# Antibody variants against a DUF2442 domain-containing protein

The target is a DUF2442 domain-containing protein from Chromatiaceae, possibly one domain of a longer chain. Its site consists of several strands, a short connecting loop and the C-terminal tail.

Target sequence: MNIPKVQSAIPQEGHFLVVLFSNGKRKKYDINRLTEREMFLPLQNPAFFRNVSVEPGGHAVSWNSEIDISEYELWQNGEEMP

Starting antibody Fv: VH: EVQLVQSGAEVKKPGSSVKVSCKASGGSFSYLDFSWVRQAPGQGLEWMGVIILIFGLINYAQKFQGRVTITADESTSTAYMELSSLRSEDTAVYYCARNDDEESIFAFLYWGQGTLVTVSS VL: NFMLTQPHSVSESPGKTVTISCTRSSGSIGDNYVQWYQQRPGSAPTTVIYENSKRFSGVPDRFSGSIDSSSNSASLTISGLKTEDEADYYCQSITVEELIVVFGGGTKLTVL

A model of the two together, with the target as the first chain:
């Protein structure tokens, strides 16, 4: 099975994303695993974090031109829903 | 324990509407996805539509577009399907079905007991 | 949209093996998960196989599911047939992008 693309993503309280993939699977992804890295520090701001969108083609989610997370990262390091 | 309990059988006149309820127990309601599937007497399964609660997504089969409305009420853990402008060919058993929250959104792992709707003139 | 085509009926003797096919008319069978449901007369459907080959809880291991990309089809295989397996069987697949579900027409299994 190929790595699926991102279909939808929605931010949740506790700084994680719930992601729907093109194969119908859902995963949650903990943003806090990334916020120790300088480039992801802006995601600590709740209003900025909530303004996430899915890039055309489902290859990533992004907050601006410099801050994104690939479908590979979301798939490989996302957890099954609770 | 996962259970889907549907409202009781209904007899309706042509041109009226019916609203079937599906009360869910077990699991976290907001992470559930509900589909409605019907089966006319002696016929196969026919998908009507879905609500994906966490994403706020709703979609209907083309055949029912404009006549079906699917909703949910988190406070009562209940999904609803309303079908309007009823005709005799809408006579069927109506099922709700859901996934498990760790599986794909269209793996209908749990089914309600069914609700018979009879449309007679 | 696409269609899923199943044989109208199949029959086989107790203890034997039967295979029920499910052919997808357009798009690849391998791009979306296939489910299989069992329905006994007068009852709601129950899930047998989900995500191509996973057995749902309580389903005996004599039930198996598979897909075949070359024929663009899925199969439900029931070995060691028992009279209690007599039922209607439906395959189901999807398009996640369009949020569309399609059922096959159903197959009546008779165990003689």

Binder residues carry H: for the heavy chain or L: for the light chain and are numbered sequentially along each; target residues have no prefix. All structures and binding changes are computed predictions, not laboratory measurements.

At the start, H:F55 lies across a largely hydrophobic strand surface that includes I10, V18 and L20. H:I105 contacts L20 and R26 and pairs its backbone with that of G24. Salt bridges link R26 to H:D33, and K25 to H:E103 and L:E51, while H:Y31 rests against the tail. Each candidate is made from, and compared with, the best design so far, called the baseline.

1. L:I94F likely makes a better binder than the starting design, according to the prediction. The isoleucine, in CDR-L3, has no steady contact with the target, whereas phenylalanine reaches G24. Glycine leaves its backbone exposed, which plausibly suits a flat ring. Nearby, L:N32 gains a hydrogen bond to the S22 backbone, and H:I105 settles against G24 as L:V96 leaves it. The replacement is kept.

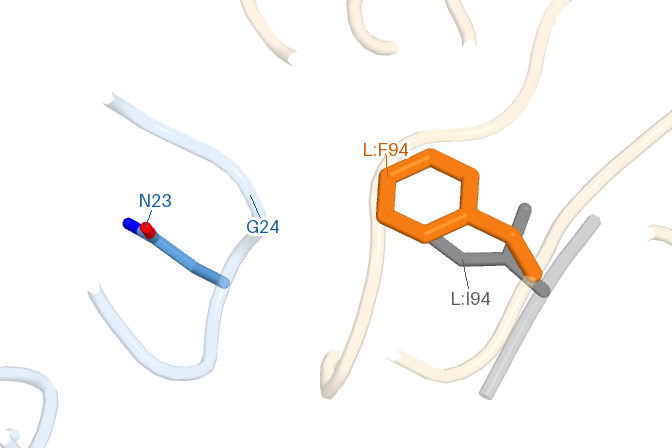
L:I94F beside target N23 and G24, with the old side chain gray, the new one orange and target residues blue. The close-ups each come from a single predicted structure, whose polar contacts are dashed; only those that persist from model to model count as bonds in the text.

2. With H:E102Q, the modelled association seems to hold. Both glutamate and glutamine at this CDR-H3 position only graze K25 and the tail residues E80, M81 and P82, so the charge appears to matter little in this setting. The baseline stays.

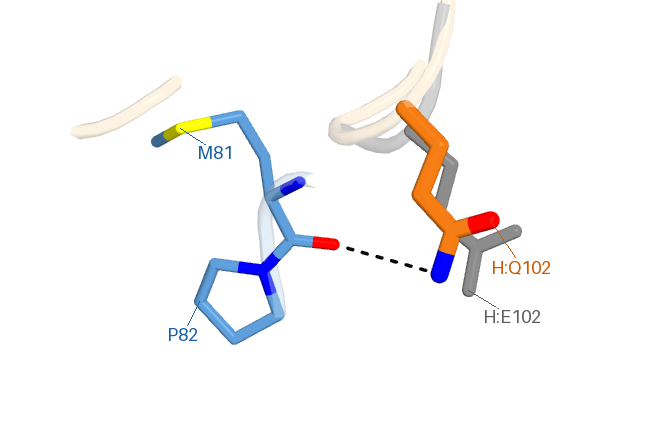
H:E102Q with target M81 and P82.

3. Carrying H:D101P, the predicted complex appears more stable than the baseline. Neither residue does more than brush R26, M81 and P82. H:F55 gains contact with A9, but the backbones of H:D100 and H:E103 lose hydrogen bonds to R26. The contacts do not explain the gain; proline may help by restricting CDR-H3 to a suitable shape. It joins the baseline.

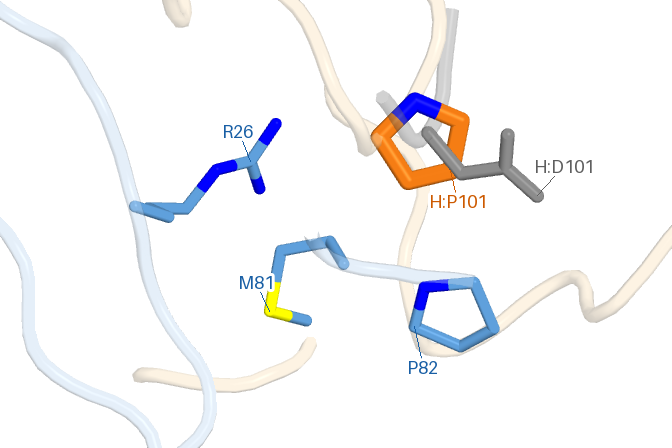
H:D101P with target R26, M81 and P82.

4. By the model's reckoning, H:Y31A + H:F55Y + H:I105L is a far weaker binder than the baseline. Alanine keeps the backbone hydrogen bond to R26 but gives up the ring's contact with M81 and P82. Tyrosine at H:55 loses S8, A9 and V19, while leucine at H:105 preserves the isoleucine's contacts. Reduced packing on both tail and strands is a likely cause, though the individual costs are not separated.

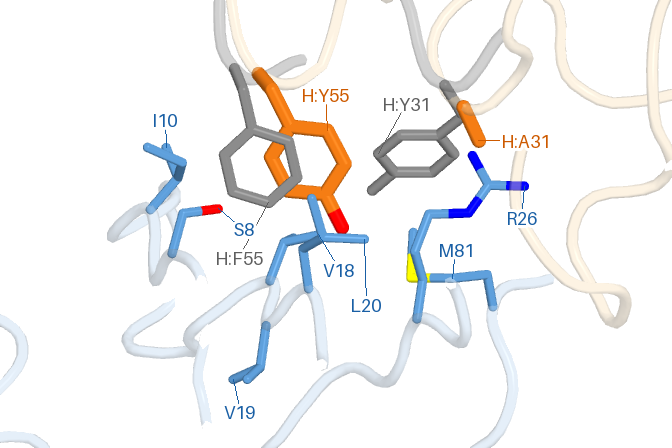
H:F55Y and H:Y31A with target S8, I10, V18, V19, L20, R26 and M81.

5. For L:N32S, the computed binding verdict is neutral. The CDR-L1 asparagine hydrogen-bonds to the S22 backbone, and the shorter serine makes no lasting contact. That bond therefore seems dispensable, perhaps because water can replace it. The baseline keeps asparagine.

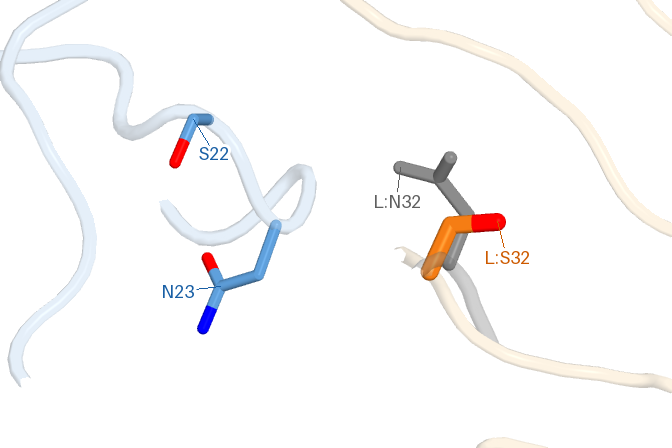
L:N32S with target S22 and N23.

6. H:P101Y is predicted to make a poorer binder than the baseline. Where proline only skims the target, tyrosine bonds to R26 through its backbone, as H:D100 and H:E103 now do too. However, H:E103 loses its salt bridge with K25. The added hydrogen bonds apparently fail to repay the loss of that bridge or of proline's rigidity.

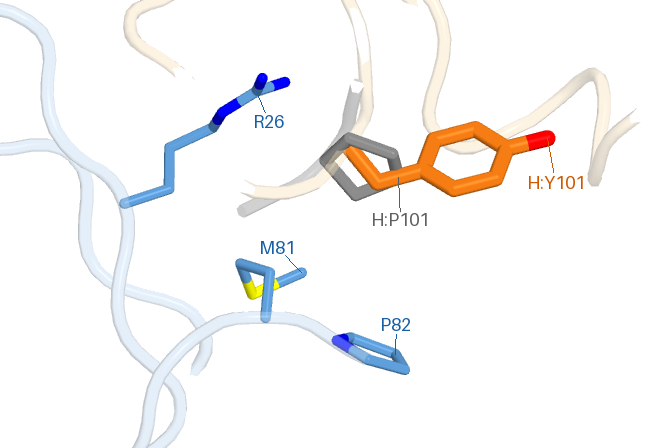
H:P101Y with target R26, M81 and P82.

7. With L:Y33F, the predicted association seems unchanged. Removing the hydroxyl costs this CDR-L1 residue its contact with N23, but the ring still lies against K25, suggesting that the ring alone suffices. Tyrosine remains in the baseline.

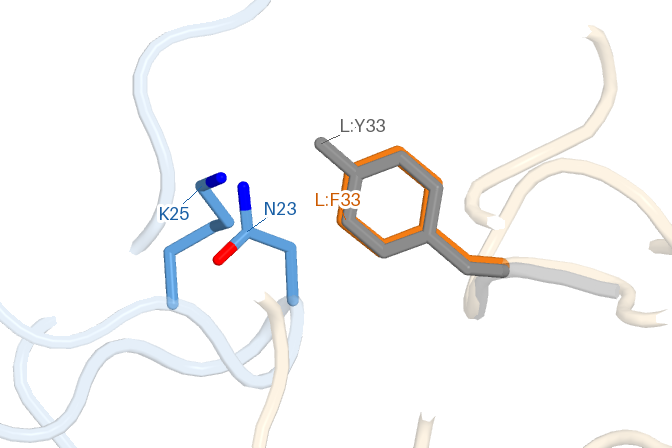
L:Y33F with target N23 and K25.

8. Carrying L:V96K, the modelled complex appears far less stable than the baseline. Valine in CDR-L3 fits against Q7, L20 and S22; lysine retains only S22. CDR-H3 gains contacts around N23 and G24, while hydrogen bonds to K25 and S22 disappear. A long, charged side chain probably cannot fill the compact space beside the nonpolar L20.

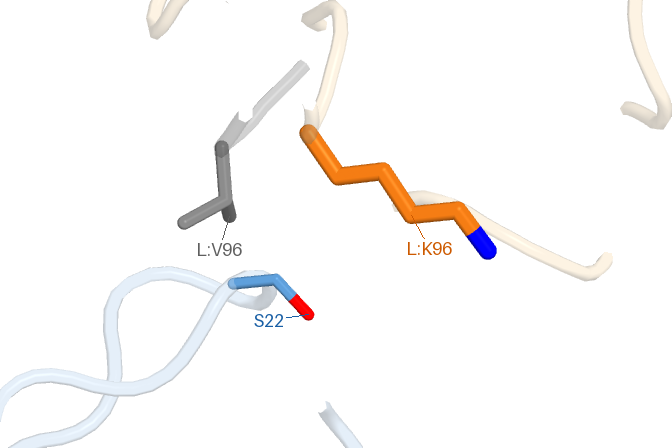
L:V96K near target S22, with the old binder laid onto the new pose.

9. By the model's reckoning, L:V96I is as good a binder as the baseline. Isoleucine keeps Q7, L20 and S22 and adds G24, while L:N32 loses its bond to S22. Like valine, isoleucine is hydrophobic and branches at the beta carbon, which may explain the tolerance. Valine is retained.

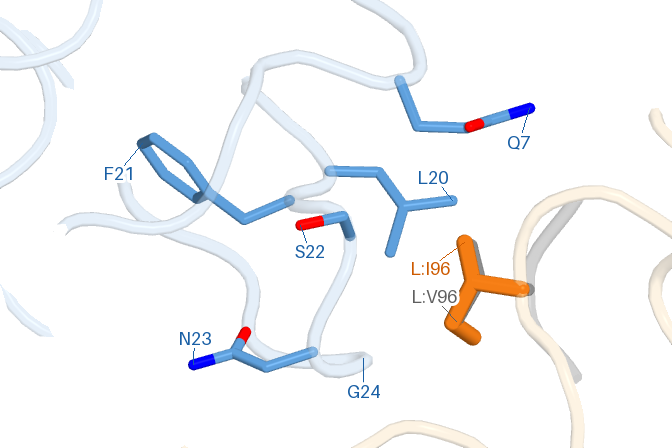
L:V96I with target Q7, L20, F21, S22, N23 and G24.

10. For H:D100E + L:D31E + L:F94W, the predicted binding verdict is unfavorable. H:100 remains at the fringe of R26, and L:31 loses its faint contact with S22 and N23. Tryptophan presses against N23, where the baseline's phenylalanine only brushes N23 and G24, and L:V96 comes away from Q7 and L20. The larger ring may displace CDR-L3, but either glutamate could also contribute.

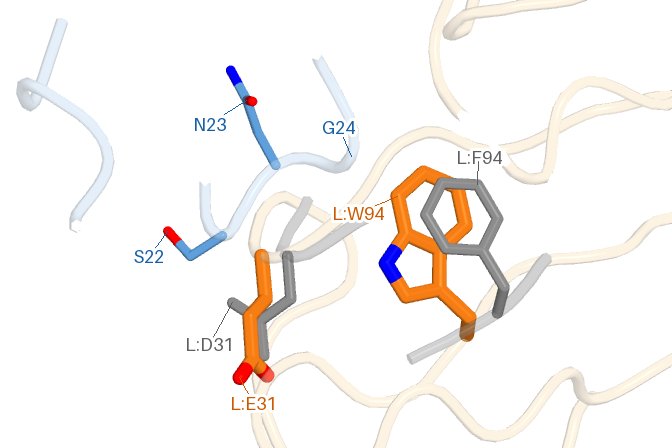
L:F94W and L:D31E with target S22, N23 and G24.

11. H:D100S is expected to bind on par with the baseline. Aspartate and serine both make only marginal contact with R26. An acid near an arginine need not form a salt bridge, and this one seems to add little. The replacement is not carried forward.

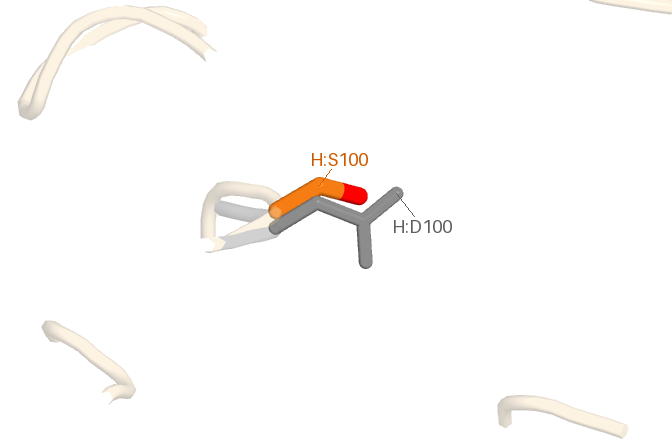
H:D100S, with no target residue close enough to be drawn.

12. With H:N99G + L:F94I + L:V96L, the computed association seems to deteriorate sharply. Glycine loses the asparagine's light touch on R26, and isoleucine at L:94 falls short of N23 and G24, undoing the first candidate's change. Leucine at L:96 keeps S22 but loses Q7 and L20, as lysine does. This hints that shape matters there as well as hydrophobicity, although leucine is not tested alone.

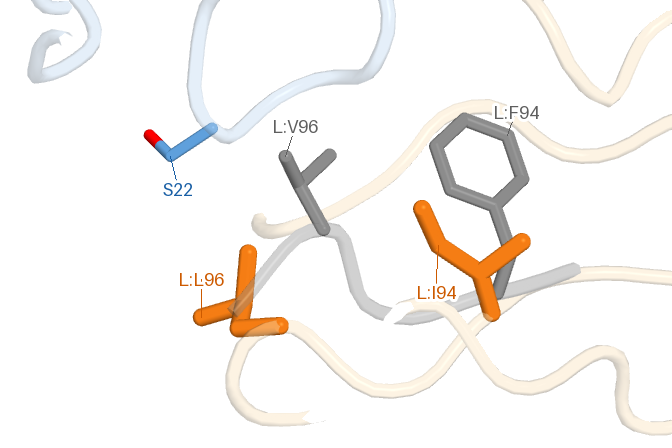
L:V96L and L:F94I near target S22, with the old binder laid onto the new pose.

13. Carrying H:Y31F + H:D33Y + L:F94N, the complex is predicted to be far less stable than the baseline. The binder cannot be placed reliably, so its new contacts are unknown. The replacements remove a hydroxyl near the tail, the acid that pairs with R26 and the ring beside G24. Losing the salt bridge is a plausible cause, but not an isolated one.

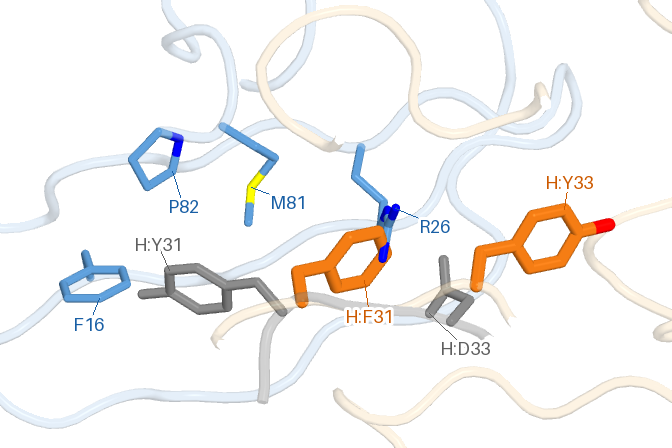
H:Y31F and H:D33Y with target F16, R26, M81 and P82, the variant laid onto the earlier design's pose.

14. In the model's estimate, H:F55Y is a weaker binder than the baseline. The CDR-H2 phenylalanine covers S8, A9, I10, V18, V19, L20 and R26, whereas tyrosine holds only I10. Its hydroxyl is probably hard to accommodate against this largely nonpolar surface. The replacement is costly by itself and may account for part of the loss in candidate 4.

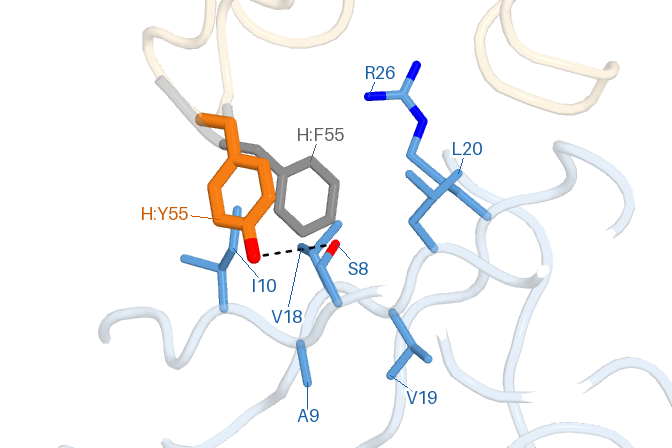
H:F55Y with target S8, A9, I10, V18, V19, L20 and R26.

15. For H:I54V + H:N99S + H:E102Q, the modelled binding verdict is favorable. Valine sits against the hydrophobic V18, where isoleucine meets Q12. Serine turns a glancing contact with R26 into a hydrogen bond. Glutamine trades a backbone bond to K25 for contact with E80 and hydrogen bonds to the backbones of M81 and P82, and H:P101 closes on M81. A neutral amide may approach the acidic tail more easily, yet H:E102Q alone is neutral in candidate 2. Any benefit from it presumably depends on its companions or on the proline now beside it. All three replacements are kept.

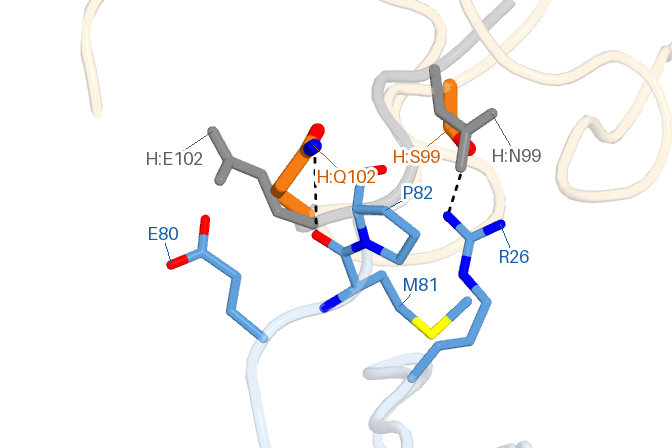
H:E102Q and H:N99S with target R26, E80, M81 and P82.

16. H:V54M + H:Q102V + L:E51Y likely makes a poorer binder than the baseline, as modelled. Methionine preserves the V18 contact. Valine at H:102 bonds to K25 through its backbone but lacks glutamine's links to the tail, and H:P101 leaves M81. In CDR-L2, tyrosine replaces the salt bridge to K25 with slight contact. These losses probably outweigh any relief from L:K54 no longer lying near the like-charged K25.

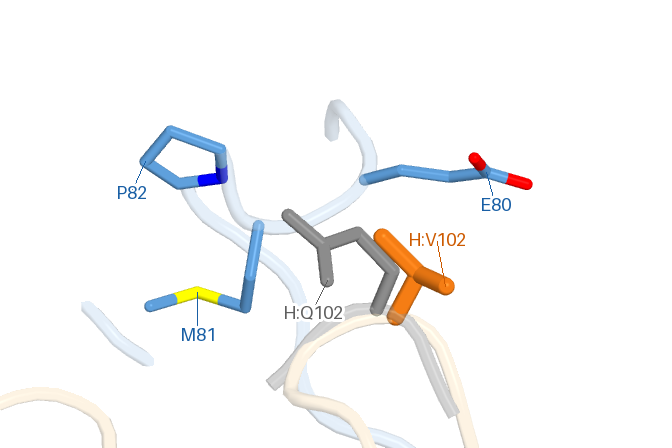
H:Q102V with target E80, M81 and P82.

The best design overall is candidate 15, which carries H:I54V + H:N99S + H:D101P + H:E102Q + L:I94F and is predicted to bind far better than the start, with a confidently modelled interface.

Final sequence: VH: EVQLVQSGAEVKKPGSSVKVSCKASGGSFSYLDFSWVRQAPGQGLEWMGVIILVFGLINYAQKFQGRVTITADESTSTAYMELSSLRSEDTAVYYCARSDPQESIFAFLYWGQGTLVTVSS VL: NFMLTQPHSVSESPGKTVTISCTRSSGSIGDNYVQWYQQRPGSAPTTVIYENSKRFSGVPDRFSGSIDSSSNSASLTISGLKTEDEADYYCQSFTVEELIVVFGGGTKLTVL

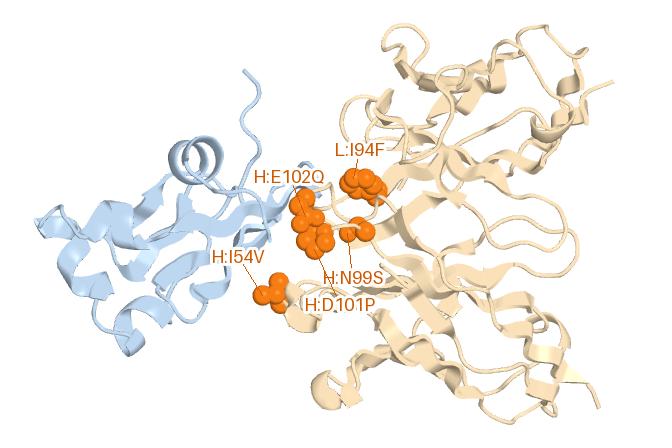
The whole final complex, with the target pale blue, the binder pale orange and side chains that differ from the start as orange spheres.

Against this target, the predictions favor well-fitted nonpolar side chains over the strands: phenylalanine at H:55, valine or isoleucine at L:96, and phenylalanine at L:94 near G24. An aliphatic residue at H:105 completes the cover of L20. The best designs keep acids at H:33 for R26 and at H:103 and L:51 for K25, with aromatic rings at L:33 against K25 and H:31 against the tail. Proline is favored at H:101, and H:V54, H:S99 and H:Q102 are favored as a set. Serine is tolerated at L:32 and H:100.

The predictions argue against tyrosine at H:55 or H:101 and lysine at L:96. With less certainty, because the evidence comes from combined replacements, they also discourage leucine at L:96, tryptophan or asparagine at L:94, and changes that give up the salt bridges or the hold on the tail.